The target was an mRNA interferase from Bacteroidota, possibly a single domain of that protein.

Target sequence: MVKQYDVYWVDLNPTIGAEMQKIRPCVIVSPKELNIHLDTVIIIPITSAIHGYPYRVGCQLMDRDGEIATDQIRTIDKRRLKSRIATLTTDEIAKLQDILHQMFCE

Starting nanobody, numbered sequentially rather than by an antibody scheme: QVQLVESGGGLVQAGDSLRLACAASGITSSDYDYGWFRQAPGKEREYIARIFVGVGLTYYADSVKGRYTISRDNAKNTAYLQMNSLKPEDTANYYCAAYKPDTFENSPSSAAYWGQGTQVTVSS

The two are predicted to dock like this:
Amino acid sequence: MVKQYDVYWVDLNPTIGAEMQKIRPCVIVSPKELNIHLDTVIIIPITSAIHGYPYRVGCQLMDRDGEIATDQIRTIDKRRLKSRIATLTTDEIAKLQDILHQMFCE
Amino acid sequence: QVQLVESGGGLVQAGDSLRLACAASGITSSDYDYGWFRQAPGKEREYIARIFVGVGLTYYADSVKGRYTISRDNAKNTAYLQMNSLKPEDTANYYCAAYKPDTFENSPSSAAYWGQGTQVTVSS
């Protein structure tokens, strides 16, 4: 079962334009209730290209610096999900939740 | 000059095993991840495996998971790909790649260096 705030390898190809591509880590942000019932999940890609853009959230993944690219949030078919890598830490989850609230609710 | 040289390819029958090697020169292996790609005739390169320096985490494509094992020997500056239970669909030119350790994206464009390839042909 796909869990909220787990990080998966995701094949984001093919893409259009400025959409993030490649096989890359993505964090699941859709809640359990949707993940159980739908063939899709909502994800946010993680990039190793740290830019510090507004609303992006820093994280650690595989002992490397990563940036959760909240501006690239999207729905994907579960068939794009590959293997699980990790789960975000409690602190990373709190930061992400705060930023998503700022983006969409403020 | 950085060079990655693959070896160990050849013609085998379905069900056989092969071990590929990727000898690196001009880099320090402990500073890089290694990956393997393959390209069948008329197809794009397929990313198949990566071994991440440090914790030794590995990634495998679904097409090879459970059959292929990537490993490395930093003292010899060499990465390996053990290929078991080979199928005709595994026939391809196999390429080694090296990635800088501050990356984790798995694509041809993310690789810093490439080998020239070694052919693996699996007959039925």

All structures and effects on binding were computed with a structure prediction model, and none was measured.

The first mutant carried Leu57Phe in the binder's CDR2, where the leucine lay against target Met62. As a variant of the template (the best design so far, initially the starting nanobody), it was predicted to be an equally effective binder. Phenylalanine made the same contact, suggesting that either hydrophobic side chain could cover the methionine. The template kept leucine.

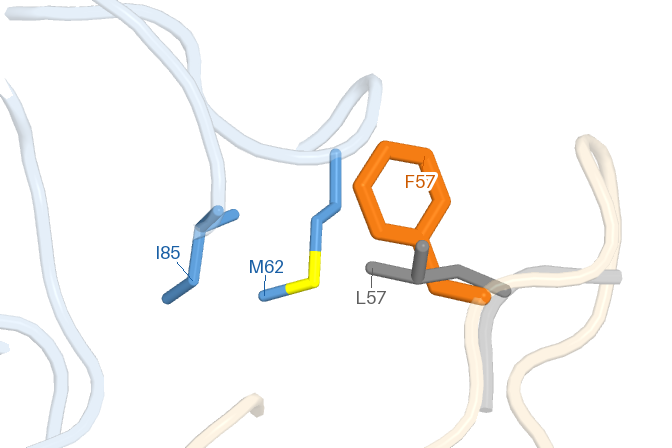
Leu57Phe beside target Met62 and Ile85, with the old side chain in gray, the new one in orange and target residues in blue. Only one of the repeated predictions is pictured each time, with dashes for its possible hydrogen bonds; the text counts only contacts that most of the models share.

Phe104Asn altered a CDR3 residue that nestled among target Pro25, Ile46, Thr47, Ser48, Met62, Arg64 and Gly66. Relative to the template, predicted binding deteriorated sharply, and the change was dropped. The mutant could not be placed reliably on the target, probably because a small polar amide could not fill the pocket occupied by the ring.

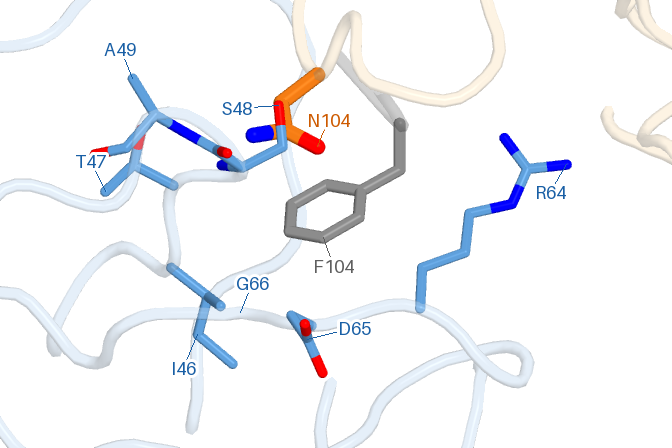
Phe104Asn, overlaid on the template's pose, near target Ile46, Thr47, Ser48, Arg64 and Gly66.

Phe52Tyr added a hydroxyl to a CDR2 ring that rested on target Trp9 and Met62. Per the model, binding moved downward, so phenylalanine stayed. The mutant's position was uncertain, but the hydroxyl may have been costly to bury against these nonpolar neighbors.

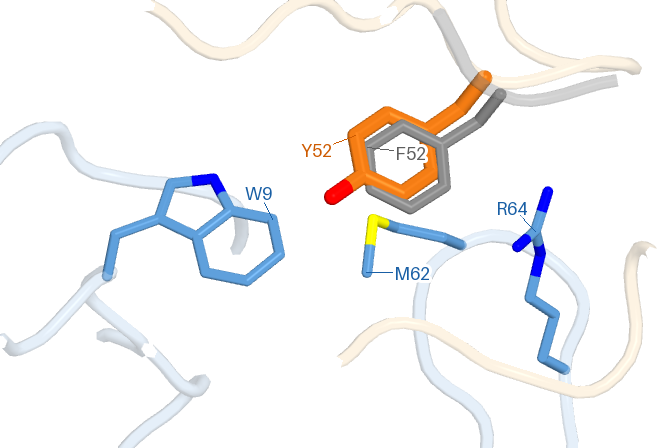
Phe52Tyr with target Trp9, Met62 and Arg64.

Ser109Thr involved a CDR3 serine that only grazed target Lys22. With this change, the binder's engagement was expected to be preserved. Threonine likewise just brushed the lysine, so its extra methyl group apparently had little to act on. The template was unchanged.

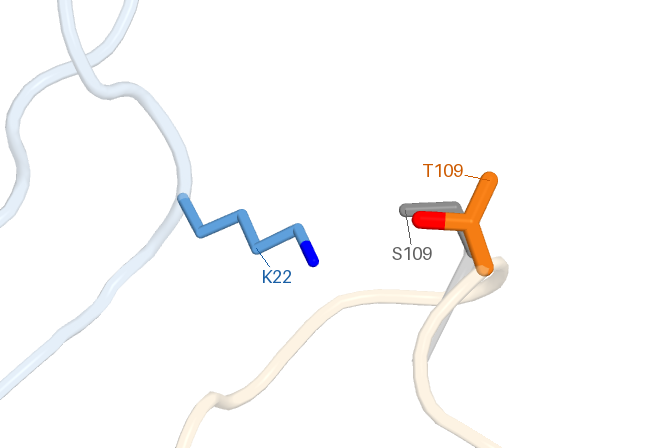
Ser109Thr near target Lys22.

Phe52Ile and Leu57Lys were introduced together in CDR2, where both original residues touched target Met62 and the phenylalanine also touched Trp9. The double mutant was predicted to be a much weaker binder than the template and was discarded. It had no dependable pose. Losing the ring and placing a charge on a hydrophobic patch could each have contributed, but their effects were not separated.

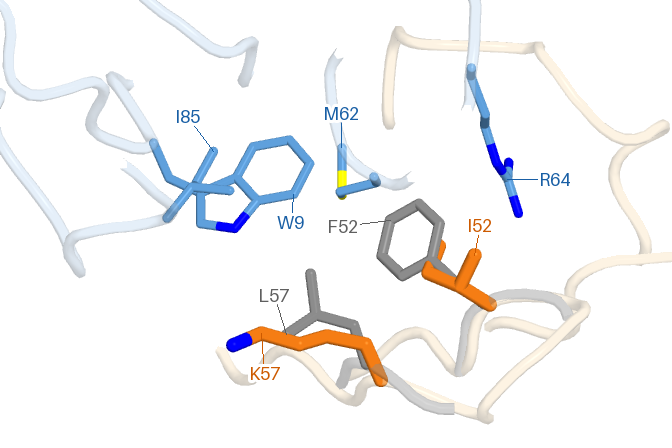
Phe52Ile and Leu57Lys, overlaid on the template's pose, with target Trp9, Met62, Arg64 and Ile85.

Asp33Gln replaced the CDR1 aspartate that formed a salt bridge with target Arg64. Modelled binding deteriorated greatly, and aspartate was retained. No clear binding arrangement emerged. Neutral glutamine could not supply the countercharge, which may have mattered all the more because binder Arg50 also lay close to that arginine.

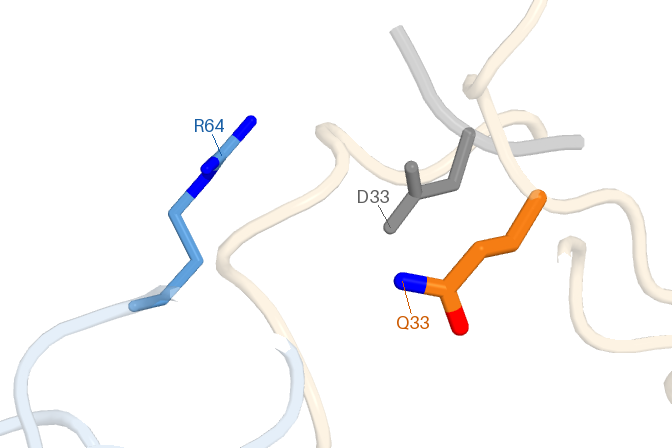
Asp33Gln beside target Arg64.

Phe104Ser put serine in the CDR3 position enclosed by the target pocket around Pro25, Ile46 and Met62. Per the model, binding fell far below that of the template, which remained in place. The pose was again unresolved, and serine presumably left most of the pocket empty.

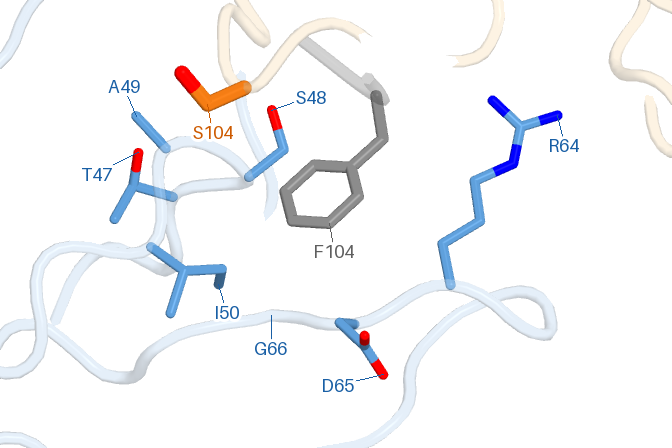
Phe104Ser, overlaid on the template's pose, near target Thr47, Ser48, Ala49, Arg64 and Gly66.

Ser110Asp changed another CDR3 serine in marginal contact with target Lys22. On taking up this change, the binder was expected to engage the target more strongly. The aspartate formed a salt bridge with the lysine, the likely source of the gain. This mutant became the template.

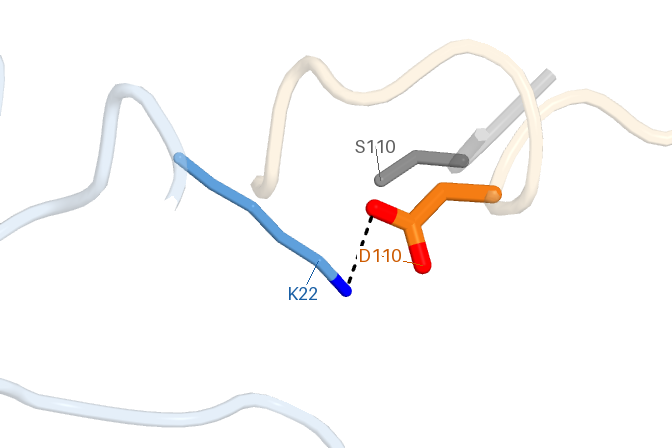
Ser110Asp with target Lys22.

Pro101Arg replaced a CDR3 proline whose backbone was hydrogen-bonded to target Arg64. The mutant was predicted to be a far weaker binder than the new template and was set aside. It could not be positioned with confidence. Because the original bond did not involve the side chain, the contacts alone did not explain the loss, although the loop's shape or charge balance may have shifted.

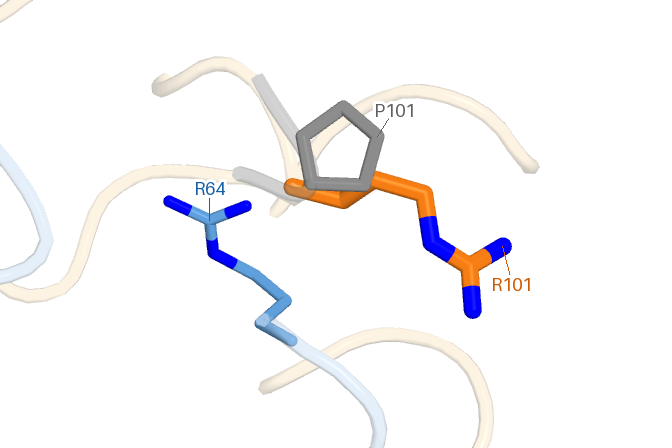
Pro101Arg near target Arg64.

Ser107Asp introduced an acid at a CDR3 position that leaned on target Lys22. Predicted binding persisted essentially unchanged. Asp107 kept the contact and formed a salt bridge with the lysine, while binder Asp110 lost its own. Elsewhere, binder Val55 and Asp62 gained packing against target Met62 and Lys82, respectively. One salt bridge seemed merely to have replaced another, and the template kept Ser107.

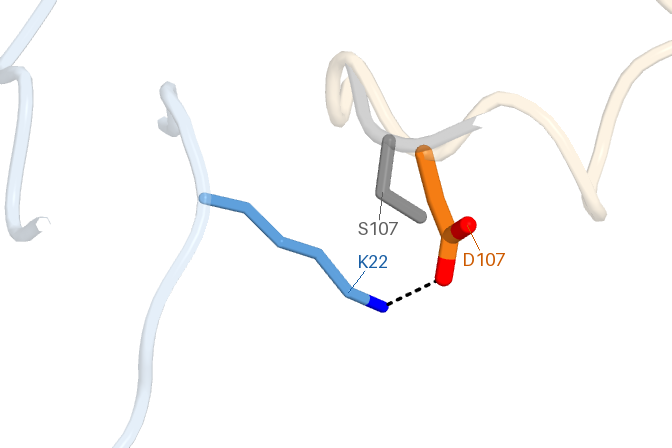
Ser107Asp with target Lys22.

Asn106Asp altered a CDR3 residue that lay against target Ile23 and was hydrogen-bonded to its backbone, partly through main-chain pairing. Per the model, binding dropped steeply, and the change was rejected. No trustworthy pose was obtained. Aspartate is nearly the same shape as asparagine, so the likely problem was a negative charge beside a hydrophobic side chain and its backbone carbonyl.

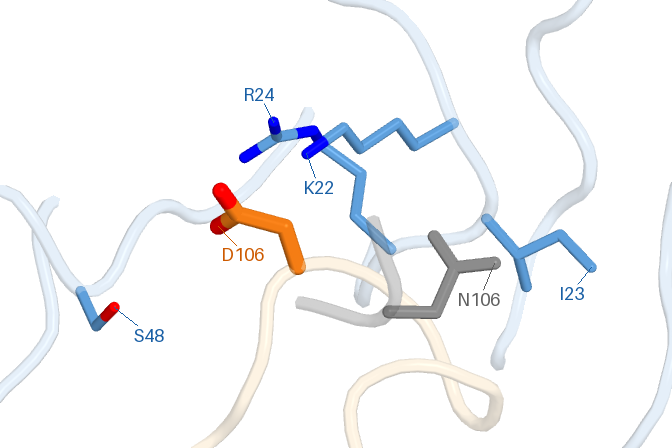
Asn106Asp with target Lys22, Ile23, Arg24 and Ser48.

Phe104Ser was then tested on the template containing Asp110, in which the ring still filled the same target pocket. Engagement was expected to be severely impaired, and phenylalanine stayed. The mutant again lacked a settled pose, suggesting that the added salt bridge could not compensate for a vacated pocket.

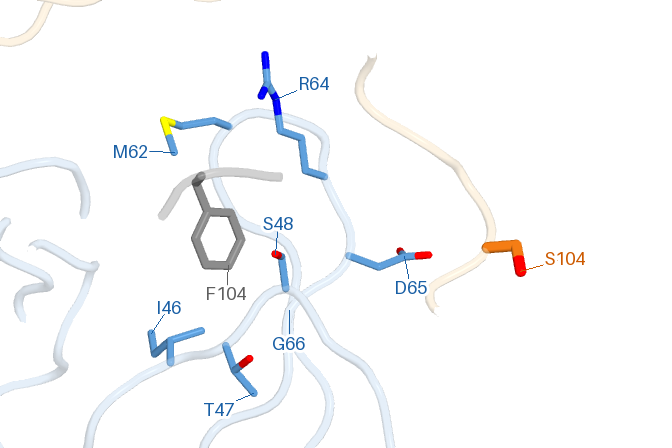
Phe104Ser, overlaid on the template's pose, near target Ile46, Thr47, Ser48, Met62 and Arg64.

Phe52Ala removed the CDR2 ring, which in this template contacted target Trp9, Met62 and Arg64. This mutant was predicted to be a much weaker binder and was not kept. Its placement was unreliable, and a methyl group probably could not span the surface that the ring had covered.

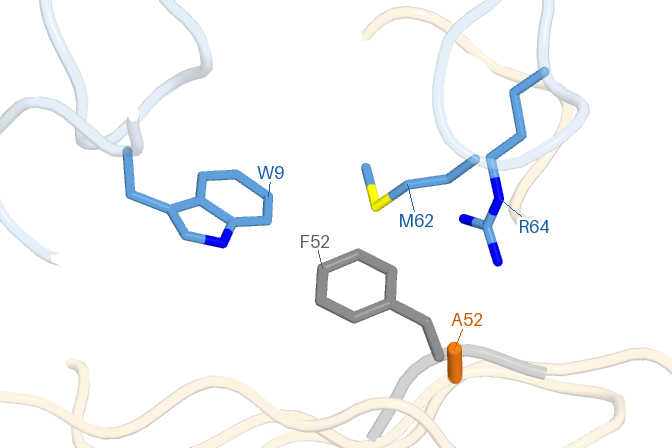
Phe52Ala, overlaid on the template's pose, with target Trp9, Met62 and Arg64.

Asp33Met in CDR1 was combined with Val55Leu in CDR2. The aspartate had been paired with target Arg64, whereas the valine had no consistent target contact. Relative to the template, computed binding deteriorated markedly, and neither change was adopted. No convincing pose was found. Loss of the salt bridge would fit the Asp33Gln result, but a contribution from Val55Leu could not be excluded.

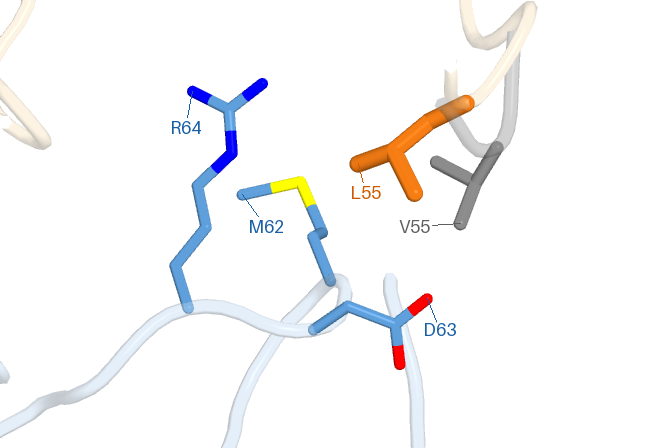
The Val55Leu change, overlaid on the template's pose, near target Met62, Asp63 and Arg64.

Phe104Tyr added a hydroxyl to the CDR3 ring seated among target Pro25, Ile46, Met62 and their neighbors. Per the model, binding moved far downward, leaving the template as it was. The complex was poorly defined. Aromatic character alone was apparently insufficient, perhaps because the pocket had neither room nor a partner for the hydroxyl.

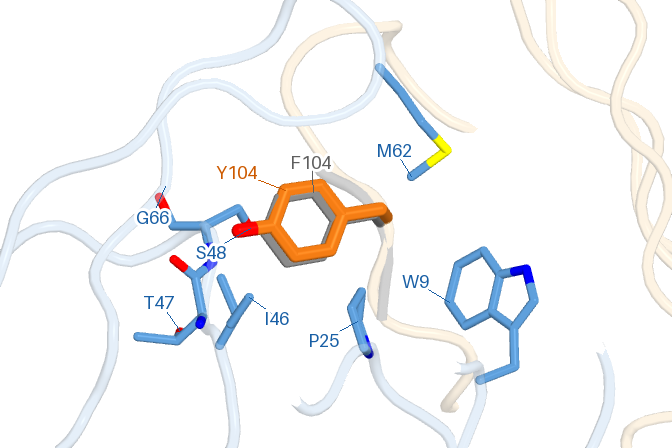
Phe104Tyr with target Trp9, Pro25, Ile46, Thr47, Ser48, Met62 and Gly66.

Pro101Arg was next paired with Asp102Ser in CDR3. The proline's backbone was bonded to target Arg64, and the aspartate made only slight contact with target Ser48. With both changes, engagement was expected to be enhanced, and this mutant became the template. Arg101 kept the backbone bond and Ser102 still only skimmed Ser48, so the contacts did not account for the gain. Since Pro101Arg alone had been strongly unfavorable, its effect evidently depended on residue 102, possibly through loop conformation. Asp102Ser was not tested alone.

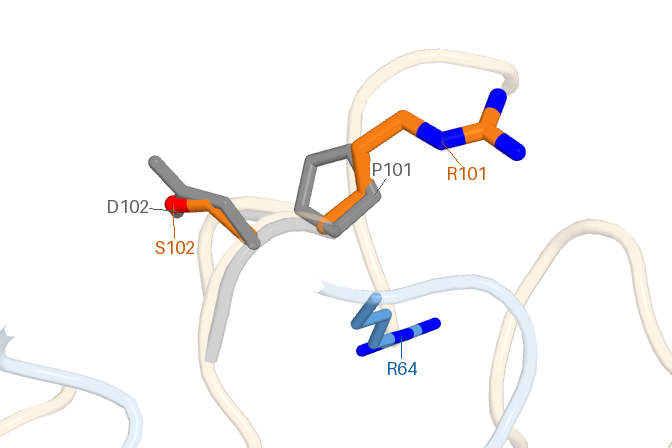
Pro101Arg and Asp102Ser with target Arg64.

Asn106Ile placed a branched hydrophobic residue at the CDR3 position that packed and hydrogen-bonded with target Ile23. The mutant was predicted to be a stronger binder than the template and replaced it. Isoleucine gave up one hydrogen bond but kept the main-chain pairing and packed against both Ile23 and target Trp9. Binder Tyr47 lost its contact with Ile23, and binder Phe104 its contact with Trp9. Together with the Asn106Asp result, this suggested that the site favored nonpolar packing.

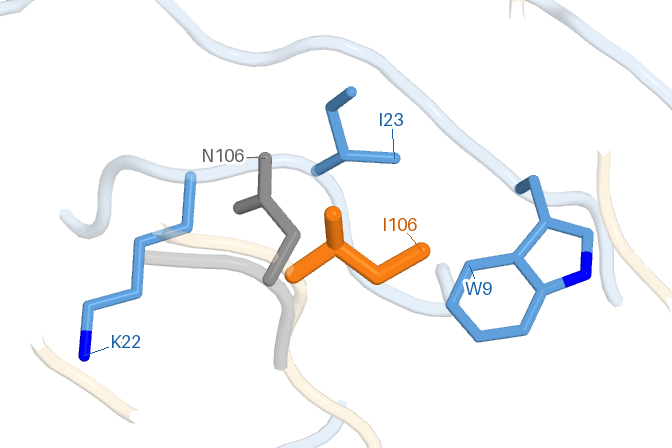
Asn106Ile with target Trp9, Lys22 and Ile23.

The best design thus carried Pro101Arg, Asp102Ser, Asn106Ile and Ser110Asp, all in CDR3. It had a confidently modelled interface and was predicted to bind far better than the starting nanobody.

Final sequence: QVQLVESGGGLVQAGDSLRLACAASGITSSDYDYGWFRQAPGKEREYIARIFVGVGLTYYADSVKGRYTISRDNAKNTAYLQMNSLKPEDTANYYCAAYKRSTFEISPSDAAYWGQGTQVTVSS

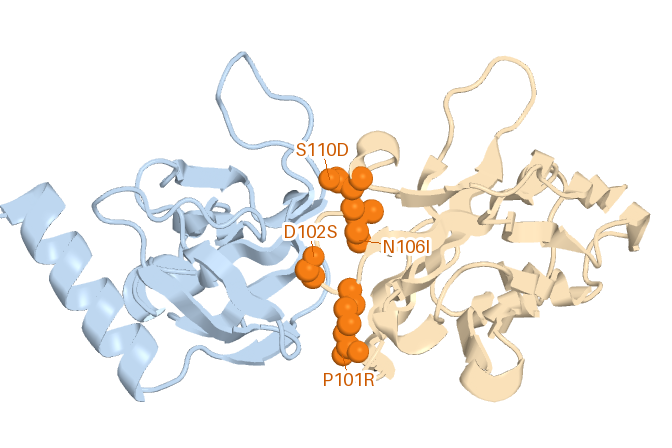
The final complex, with the target in pale blue, the binder in pale orange and side chains that differ from the start as orange spheres.

Overall, the predictions favored a binder with phenylalanine at 104, filling the target pocket around Pro25, Ile46 and Met62, and at 52, covering target Trp9 and Met62. They also favored isoleucine at 106 against target Trp9 and Ile23, aspartate at 33 opposite target Arg64, and an acid at 110 for target Lys22. Arginine at 101 was favored only alongside serine at 102. Contacts retained but never varied included binder Glu105 with target Arg24, Thr47 and Ser48, binder Tyr59 with target Trp9 and Ile23, and binder Asp62 with target Lys82. Positions 57 and 109 tolerated conservative changes, while a second acid for Lys22 at 107 added nothing. The predictions argued against shrinking or hydroxylating either key phenylalanine, neutralizing position 33, or placing a negative charge at 106.